# Design review: a nanobody against a TTHB210-like domain

The target was a TTHB210-like domain-containing protein from Pseudomonadota.

Target sequence: MIHVCRTIAVSLLFGLTTSAIAATENLPLASTLPADVVKISPVVPAMGEHWANPKDLPLGPIYGVSEGRVIFLEFMIDRDTLAKGTSFTDLKSKAGIPLPSVEHVDFDWEPDGHEGYTVPHYDIHLYFVPHNEHMAIKP

Starting nanobody, numbered sequentially along the chain: QVQLVESGGGLVQAGGSLRLSCAASGSLSNVIFQGWYRQAPGKQRELVAAISVVGEISYADSVKGRFTLSRDNAKNTVYLQMNSLKPEDTAVYYCNVFKSGNYWGQGTQVTVSS

Here is the predicted structure of the unmutated complex.
């Protein structure tokens, strides 16, 4: 009984540590994005840098980068396109590299747009990192 | 609201060089990309090169190493230096600005003879 308890406790500690390290190391390096995907913003609070291929704008995909690692995939869909009932299917990365599992999705309404897209739209962020972690990103 | 004036196209022999320029004017706040696309007869318009607001340049694979994009911020002008030109570079070249949508110049013809 004591030997089984010690083994289980050691496995739990290694499991937790391994999971935290693996989650961080599963983020792709921005340097592995295709060469025609380039930085289009400085660090934006709570999001990091935005990287894109010019030919993919405005819809996306747009890649979020923090500390040299890809942390999200983004699509932008303007209000007027949604009002027309246009369907968007098979929205995905065009990077040709594996992406991590989506941790959560933010569906953000921008009533006046923002720098980079100044019409009313939704930003759809597929984050690969926890919400509390990306919310802590500073310029 | 954005006006684009292109110049520098023409006829050149294979292996030669051309320099295109595009002056942008009008409402230029919130520009994300400025650069060049091209369209050959019977083909779709394709990206050639574009410079982002933070100064990073995206090149099409077919022109990488031969074409150089640069920008004069004081003049709101981009230049495309095209070296080692090939017949497959023959197209109408369009100046482009992206700000919430695409703005296009009138196009300038580039013809590369073999």
């Amino acid at each position: 009984m004591i030997h089984v308890c010690r083994t289980i406790a050691v496995s739990l500690l290694f499991g937790l540590t391994t999971s935290a390290i693996a989650a961080t190391e599963n983020l792709p390096l921005a340097s592995t994005l295709p060469a025609d995907v380039v930085k289009i913003s400085p660090v934006v609070p709570a999001m990091g840098e935005h990287w894109a291929n010019p030919k993919d704008l405005p819809l996306g995909p747009i890649y979020g980068v923090s500390e040299g690692r890809v942390i999200f995939l983004e699509f932008m869909i303007d209000r007027d396109t949604l009002a027309k009932g246009t369907s968007f299917t098979d929205l995905k990365s065009k990077a040709g590299i594996p992406l991590p599992s989506v941790e959560h999705v933010d569906f953000d309404w921008e009533p006046d747009g923002h720098e980079g897209y100044t019409v009313p739209h939704y930003d759809i962020h597929l984050y690969f990192v926890p919400h509390n972690e990306h919310m802590a990103i500073k310029p | 609201q954005v006006q684009l004036v292109e110049s520098g196209g023409g006829l050149v022999q294979a292996g030669g060089s051309l320099r295109l320029s595009c002056a942008a004017s009008g409402s230029l706040s919130n520009v994300i990309f400025q650069g060049w696309y091209r369209q050959a007869p019977g083909k779709q318009r394709e990206l050639v090169a574009a410079i982002s607001v933070v100064g990073e340049i995206s090149y099409a694979d077919s022109v990488k190493g031969r074409f150089t994009l640069s920008r004069d911020n004081a003049k709101n002008t981009v230049y495309l230096q095209m070296n080692s030109l090939k017949p497959e570079d023959t197209a109408v070249y369009y100046c482009n600005v992206f700000k919430s949508g695409n703005y296009w110049g009138q196009g300038t013809q580039v013809t590369v003879s073999s």

All structures and binding outcomes here are predictions, with no measurements behind them.

## CDR2 and CDR1 along target residues 36–41

The first step was S58F in CDR2, where the serine hydrogen-bonded to the backbone of target D36 and rested against D36, V38 and P54. The result was a large predicted loss, so the starting design remained the reference, the best design so far. The variant could not be placed reliably on the target, probably because a phenyl ring needed far more room than the serine had occupied.

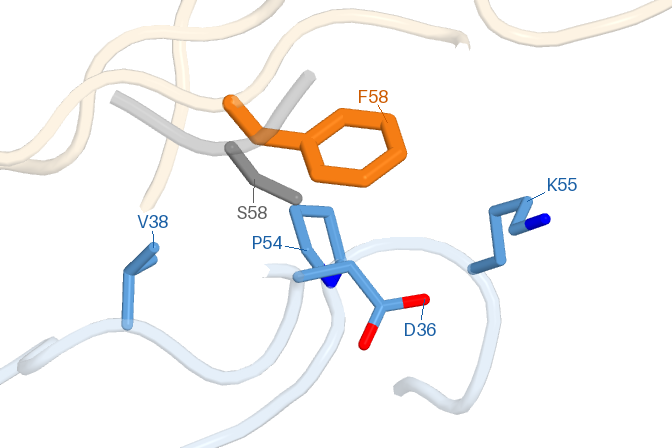
S58F beside target D36, V38 and P54, with the old side chain in gray, the new one in orange and target residues in blue. Dashes in these pictures mark polar contacts in a single prediction; the discussion ignores those that don't recur across predictions.

In CDR1, I32V shortened a side chain that touched target I40 and G116. The calculation disfavored it. Valine still reached both residues, but with one carbon fewer it may have filled the space between them less completely.

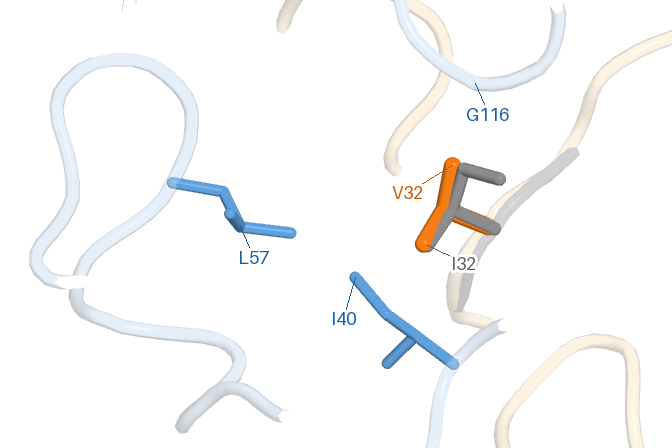
I32V with target I40, L57 and G116.

V54I lengthened a CDR2 valine that lay against target K39, I40 and S41. A large predicted loss followed, and no dependable binding mode emerged. The valine may already have fitted too closely to allow even an added methyl group.

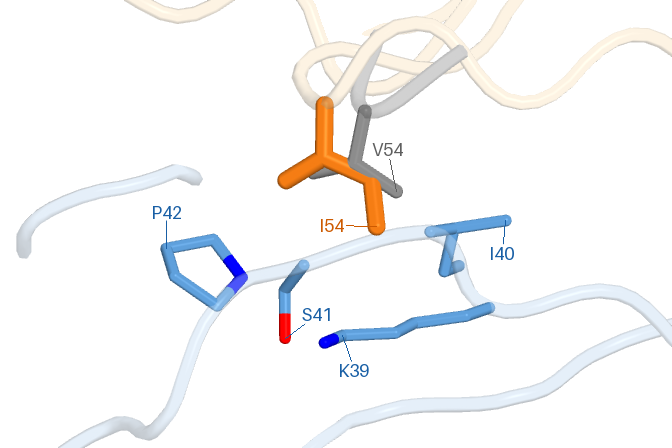
V54I alongside target K39, I40, S41 and P42.

The next replacement was F33K in CDR1, where the phenylalanine sat among target V38, I40, P54 and L57. It was strongly disfavored, and the structure of the complex became uncertain. Those target side chains formed a nonpolar patch, presumably a costly place to trade a ring for a charged amine.

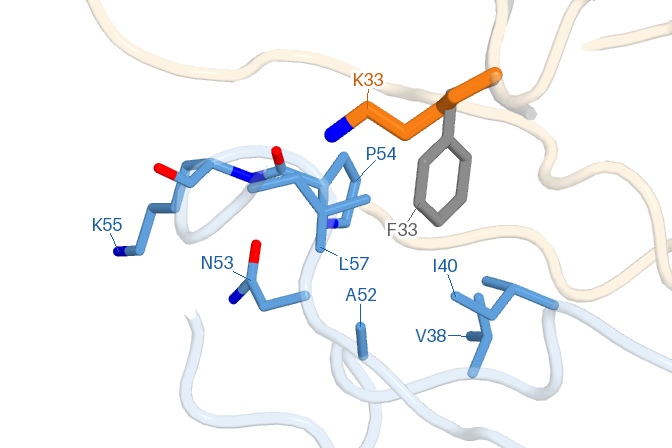
F33K, overlaid on the reference pose, among target V38, I40, P54 and L57.

F33Q put a neutral amide in place of the same ring on that patch. This too brought a large predicted loss, with no convincing placement. Charge alone was therefore unlikely to explain the lysine result, since both replacements gave up a broad hydrophobic surface.

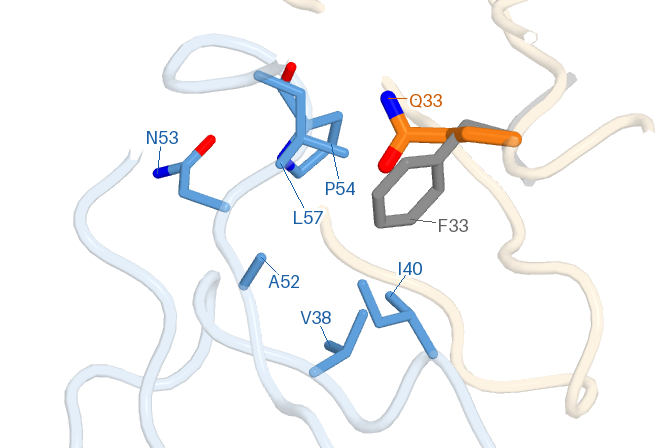
F33Q, overlaid on the reference pose, with target V38, I40, P54 and L57.

S58A removed the hydroxyl from the CDR2 serine that bonded to the target's D36 backbone and touched V38 and P54. The calculation favored it, and the variant became the reference. Alanine lost the hydrogen bond but stayed in contact with target D36, V38 and P54. Beside a valine and a proline, that bond may not have repaid the cost of stripping water from a hydroxyl. Alanine offered a nonpolar surface without the bulk of the phenylalanine tried earlier.

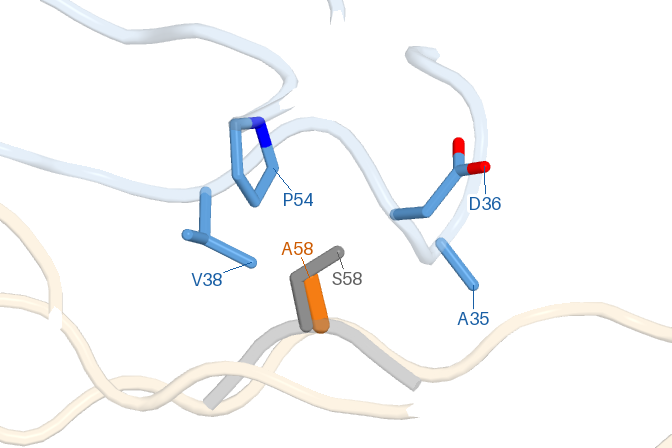
S58A near target A35, D36, V38 and P54.

With A58 carried forward, S52I replaced a CDR2 serine that hydrogen-bonded to the backbone of target K39 and leaned on I40. The predicted loss was large, and the nanobody had no well-defined position. Isoleucine could not supply a side-chain hydrogen bond, and its branching may also have crowded the target backbone. This step did not separate the two effects.

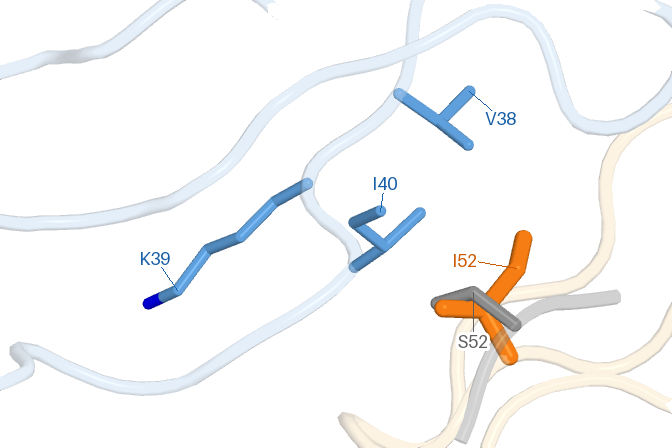
S52I next to target V38, K39 and I40.

I57Y changed a CDR2 residue that only grazed target V38. It was heavily disfavored and gave no trustworthy complex. So slight a contact did not explain the result, although an effect on the shape of CDR2 was possible.

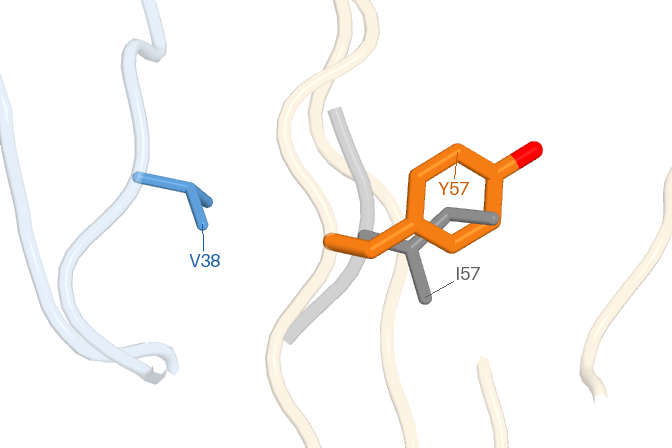
I57Y, superimposed on the reference pose, with target V38.

## The nonpolar patch around target I40, P54 and L57

F33V substituted a small, branched hydrophobic residue for the CDR1 ring that spanned target V38, I40, P54 and L57. The calculation returned a large loss. Valine reached only P54, and a new contact between framework Y37 and target K55 did not make up the difference. Nonpolar character was apparently insufficient without the reach to cover the patch.

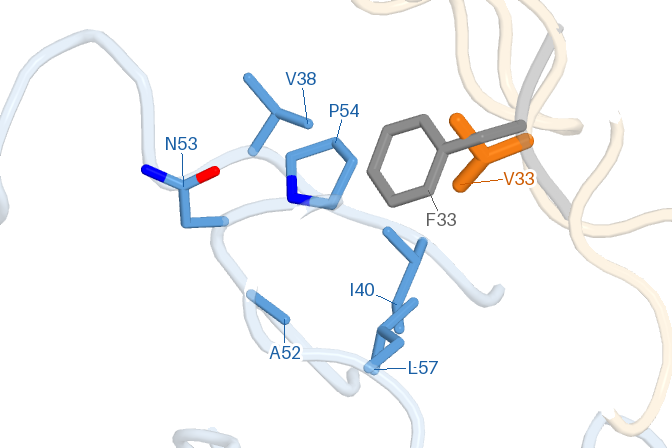
F33V amid target V38, I40, P54 and L57.

V54Y introduced an aromatic side chain where the CDR2 valine met target K39, I40 and S41. It was strongly disfavored, leaving no reliable arrangement to inspect. Together with V54I, it suggested that this position had little room for anything larger than valine.

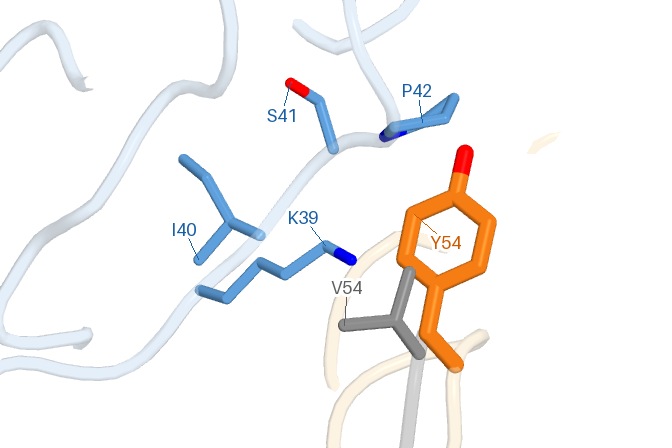
V54Y beside target K39, I40, S41 and P42.

I32L moved the branch point of the CDR1 side chain that touched target I40 and G116. It produced a predicted gain and joined A58 in the reference. Leucine kept those contacts and also reached target L57. Because leucine and isoleucine are isomers, the benefit probably came from shape: branching farther from the backbone put more bulk near the target, whereas the shorter valine had offered less.

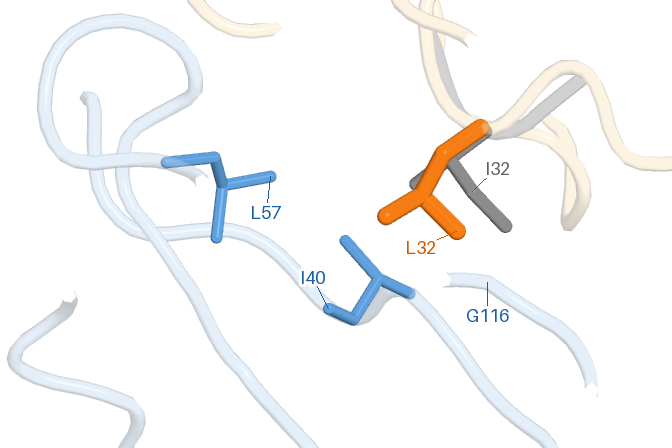
I32L with target I40, L57 and G116.

A50K placed a long, charged residue at a CDR2 position where alanine rested on target P54. The outcome was a large predicted loss, and the binding geometry could not be established. Lysine likely found neither enough space nor a partner for its charge against the proline ring.

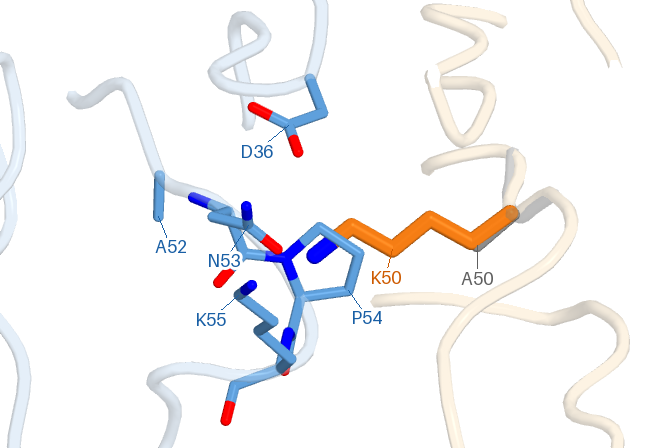
A50K, overlaid on the reference pose, near target D36, P54 and K55.

F33Y added a hydroxyl to the CDR1 ring seated among target V38, I40, P54 and L57. The calculation strongly disfavored it and settled on no credible complex. Keeping an aromatic ring was thus not enough. The hydroxyl may have clashed with the patch or been buried without a hydrogen-bond partner.

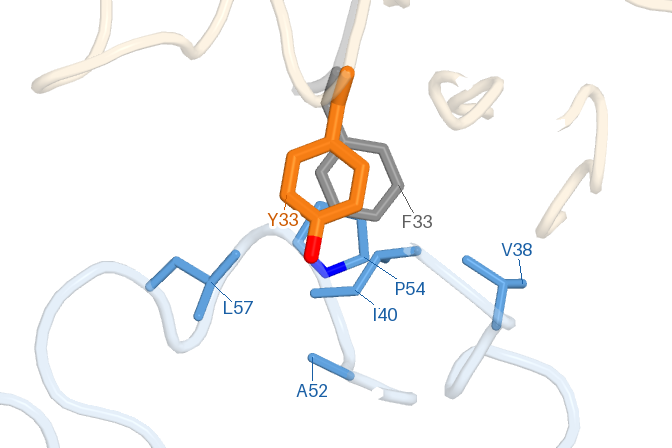
F33Y surrounded by target V38, I40, A52, P54 and L57.

E56D shortened an acidic CDR2 residue that contacted target V38 and K39 and hydrogen-bonded to the K39 backbone. Predicted binding was essentially unchanged, and the reference kept glutamate. Aspartate made the same contacts, including the bond, which suggested that they did not depend on the extra methylene.

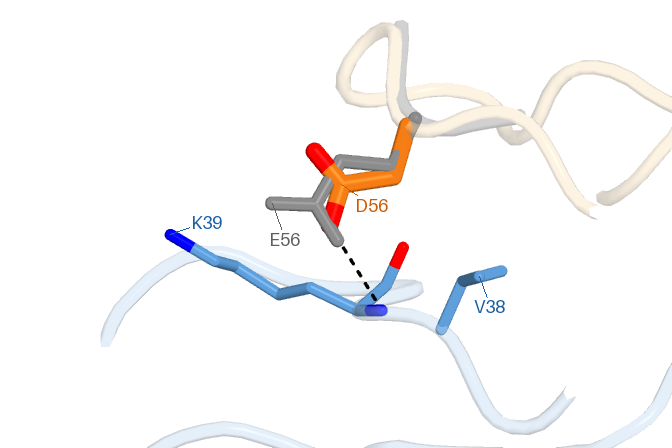
E56D alongside target V38 and K39.

F33L exchanged the CDR1 ring on target V38, I40, P54 and L57 for a sizeable aliphatic side chain. It gave a predicted loss, though a milder one than the other replacements at this position. Like valine, leucine retained only the P54 contact, so the contacts did not explain the gap between them. Its greater nonpolar volume may have stood in for more of the ring.

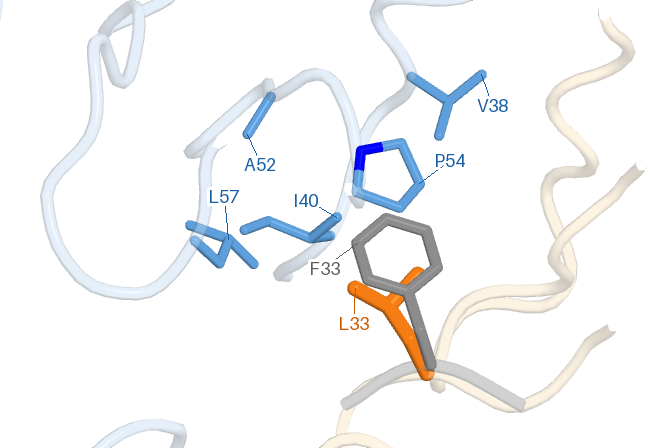
F33L among target V38, I40, P54 and L57.

## The CDR2 margins and the target loop at 116–119

V53T replaced a methyl with a hydroxyl on a CDR2 residue that just brushed target I40. The calculation showed no clear preference, and valine stayed. Threonine's contact was equally faint, consistent with a peripheral position that tolerated a polar residue of similar shape.

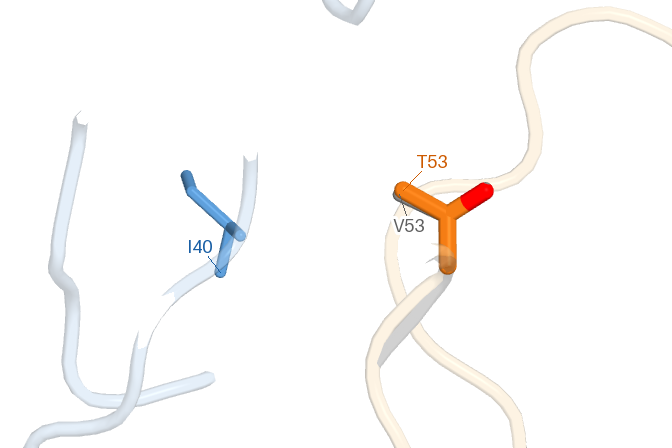
V53T with target I40.

Y59F removed the hydroxyl from a CDR2 tyrosine in marginal contact with target D36. The prediction came out about level with the reference, and the replacement was not carried forward. Phenylalanine remained at the fringe of D36, so the hydroxyl seemed to matter little. Elsewhere, framework Y37 came against target K55 and hydrogen-bonded to its backbone, without a net predicted benefit.

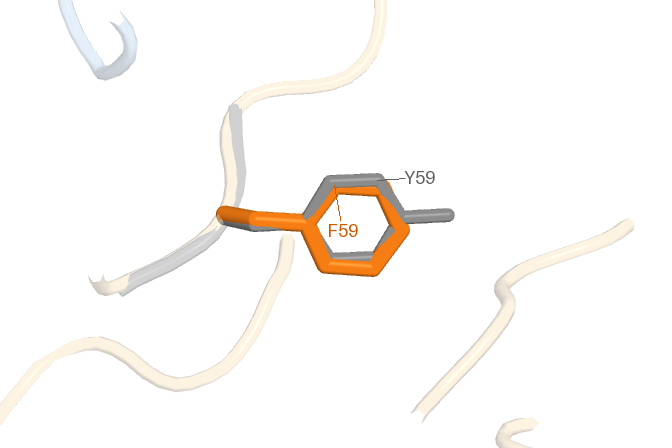
Y59F, with no target residue close enough to be drawn.

In CDR3, S100N replaced a serine that lay against target Y117 and hydrogen-bonded to both the backbone and side chain of T118. This was a predicted gain, and the variant became the reference. Asparagine preserved those interactions and extended to target V119. The binder's N30 and Y37 also gained hydrogen bonds to the backbones of target G116 and K55, respectively. The longer polar side chain plausibly engaged the loop more fully. The Y37 bond was a less persuasive explanation, having also appeared with Y59F without a gain.

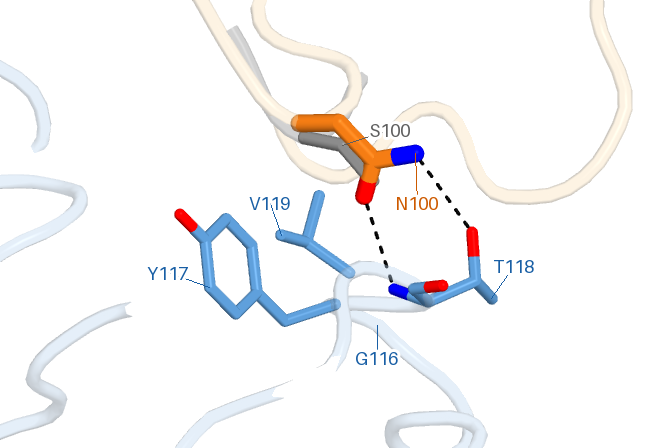
S100N beside target G116, Y117, T118 and V119.

## The interface as a whole

The best design combined S58A, I32L and S100N. The calculation strongly favored it over the start, and its interface was modelled with confidence.

Final nanobody: QVQLVESGGGLVQAGGSLRLSCAASGSLSNVLFQGWYRQAPGKQRELVAAISVVGEIAYADSVKGRFTLSRDNAKNTVYLQMNSLKPEDTAVYYCNVFKNGNYWGQGTQVTVSS

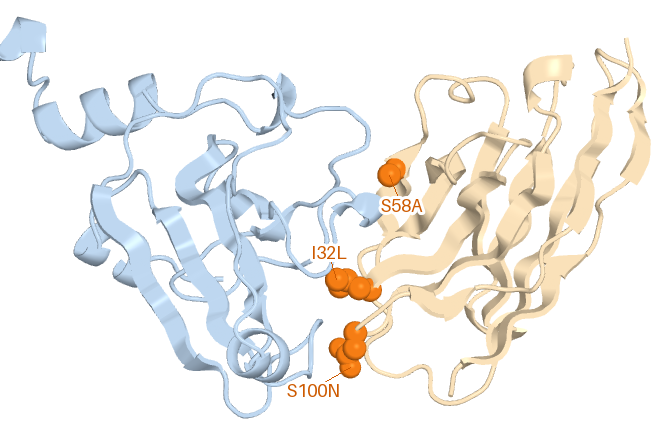
The whole final complex, with the target in pale blue, the binder in pale orange and the side chains that differ from the start as orange spheres.

The predictions favored a binder that covered the target's nonpolar V38, I40, P54 and L57 with a phenylalanine at position 33. Charged, polar and smaller aliphatic replacements were all disfavored there, as was tyrosine. Next door, leucine was preferred at binder position 32, although in the final model it touched only target G116, so its earlier reach to L57 remained a tentative explanation. Framework L47 on target P54 and CDR3 F98 on target L57 and P58 completed this surface, but neither was varied.

In CDR2, the calculation favored compact side chains: alanine at 50 and 58 against target P54, serine at 52 for its bond to the target's K39 backbone, and valine at 54. Every enlargement tried at those positions brought a large predicted loss, as did tyrosine at binder position 57. Conservative replacements at binder positions 53, 56 and 59 made little difference.

At the target's 116–119 loop, the favored chemistry was polar, with binder N100 bonding to T118 and the unvaried binder N30 bonding to the G116 backbone. Overall, the predictions favored keeping the binder's F33 ring and refining the fit around it in small increments, while avoiding added bulk in the close-fitting part of CDR2 and polar or charged groups on the nonpolar patch.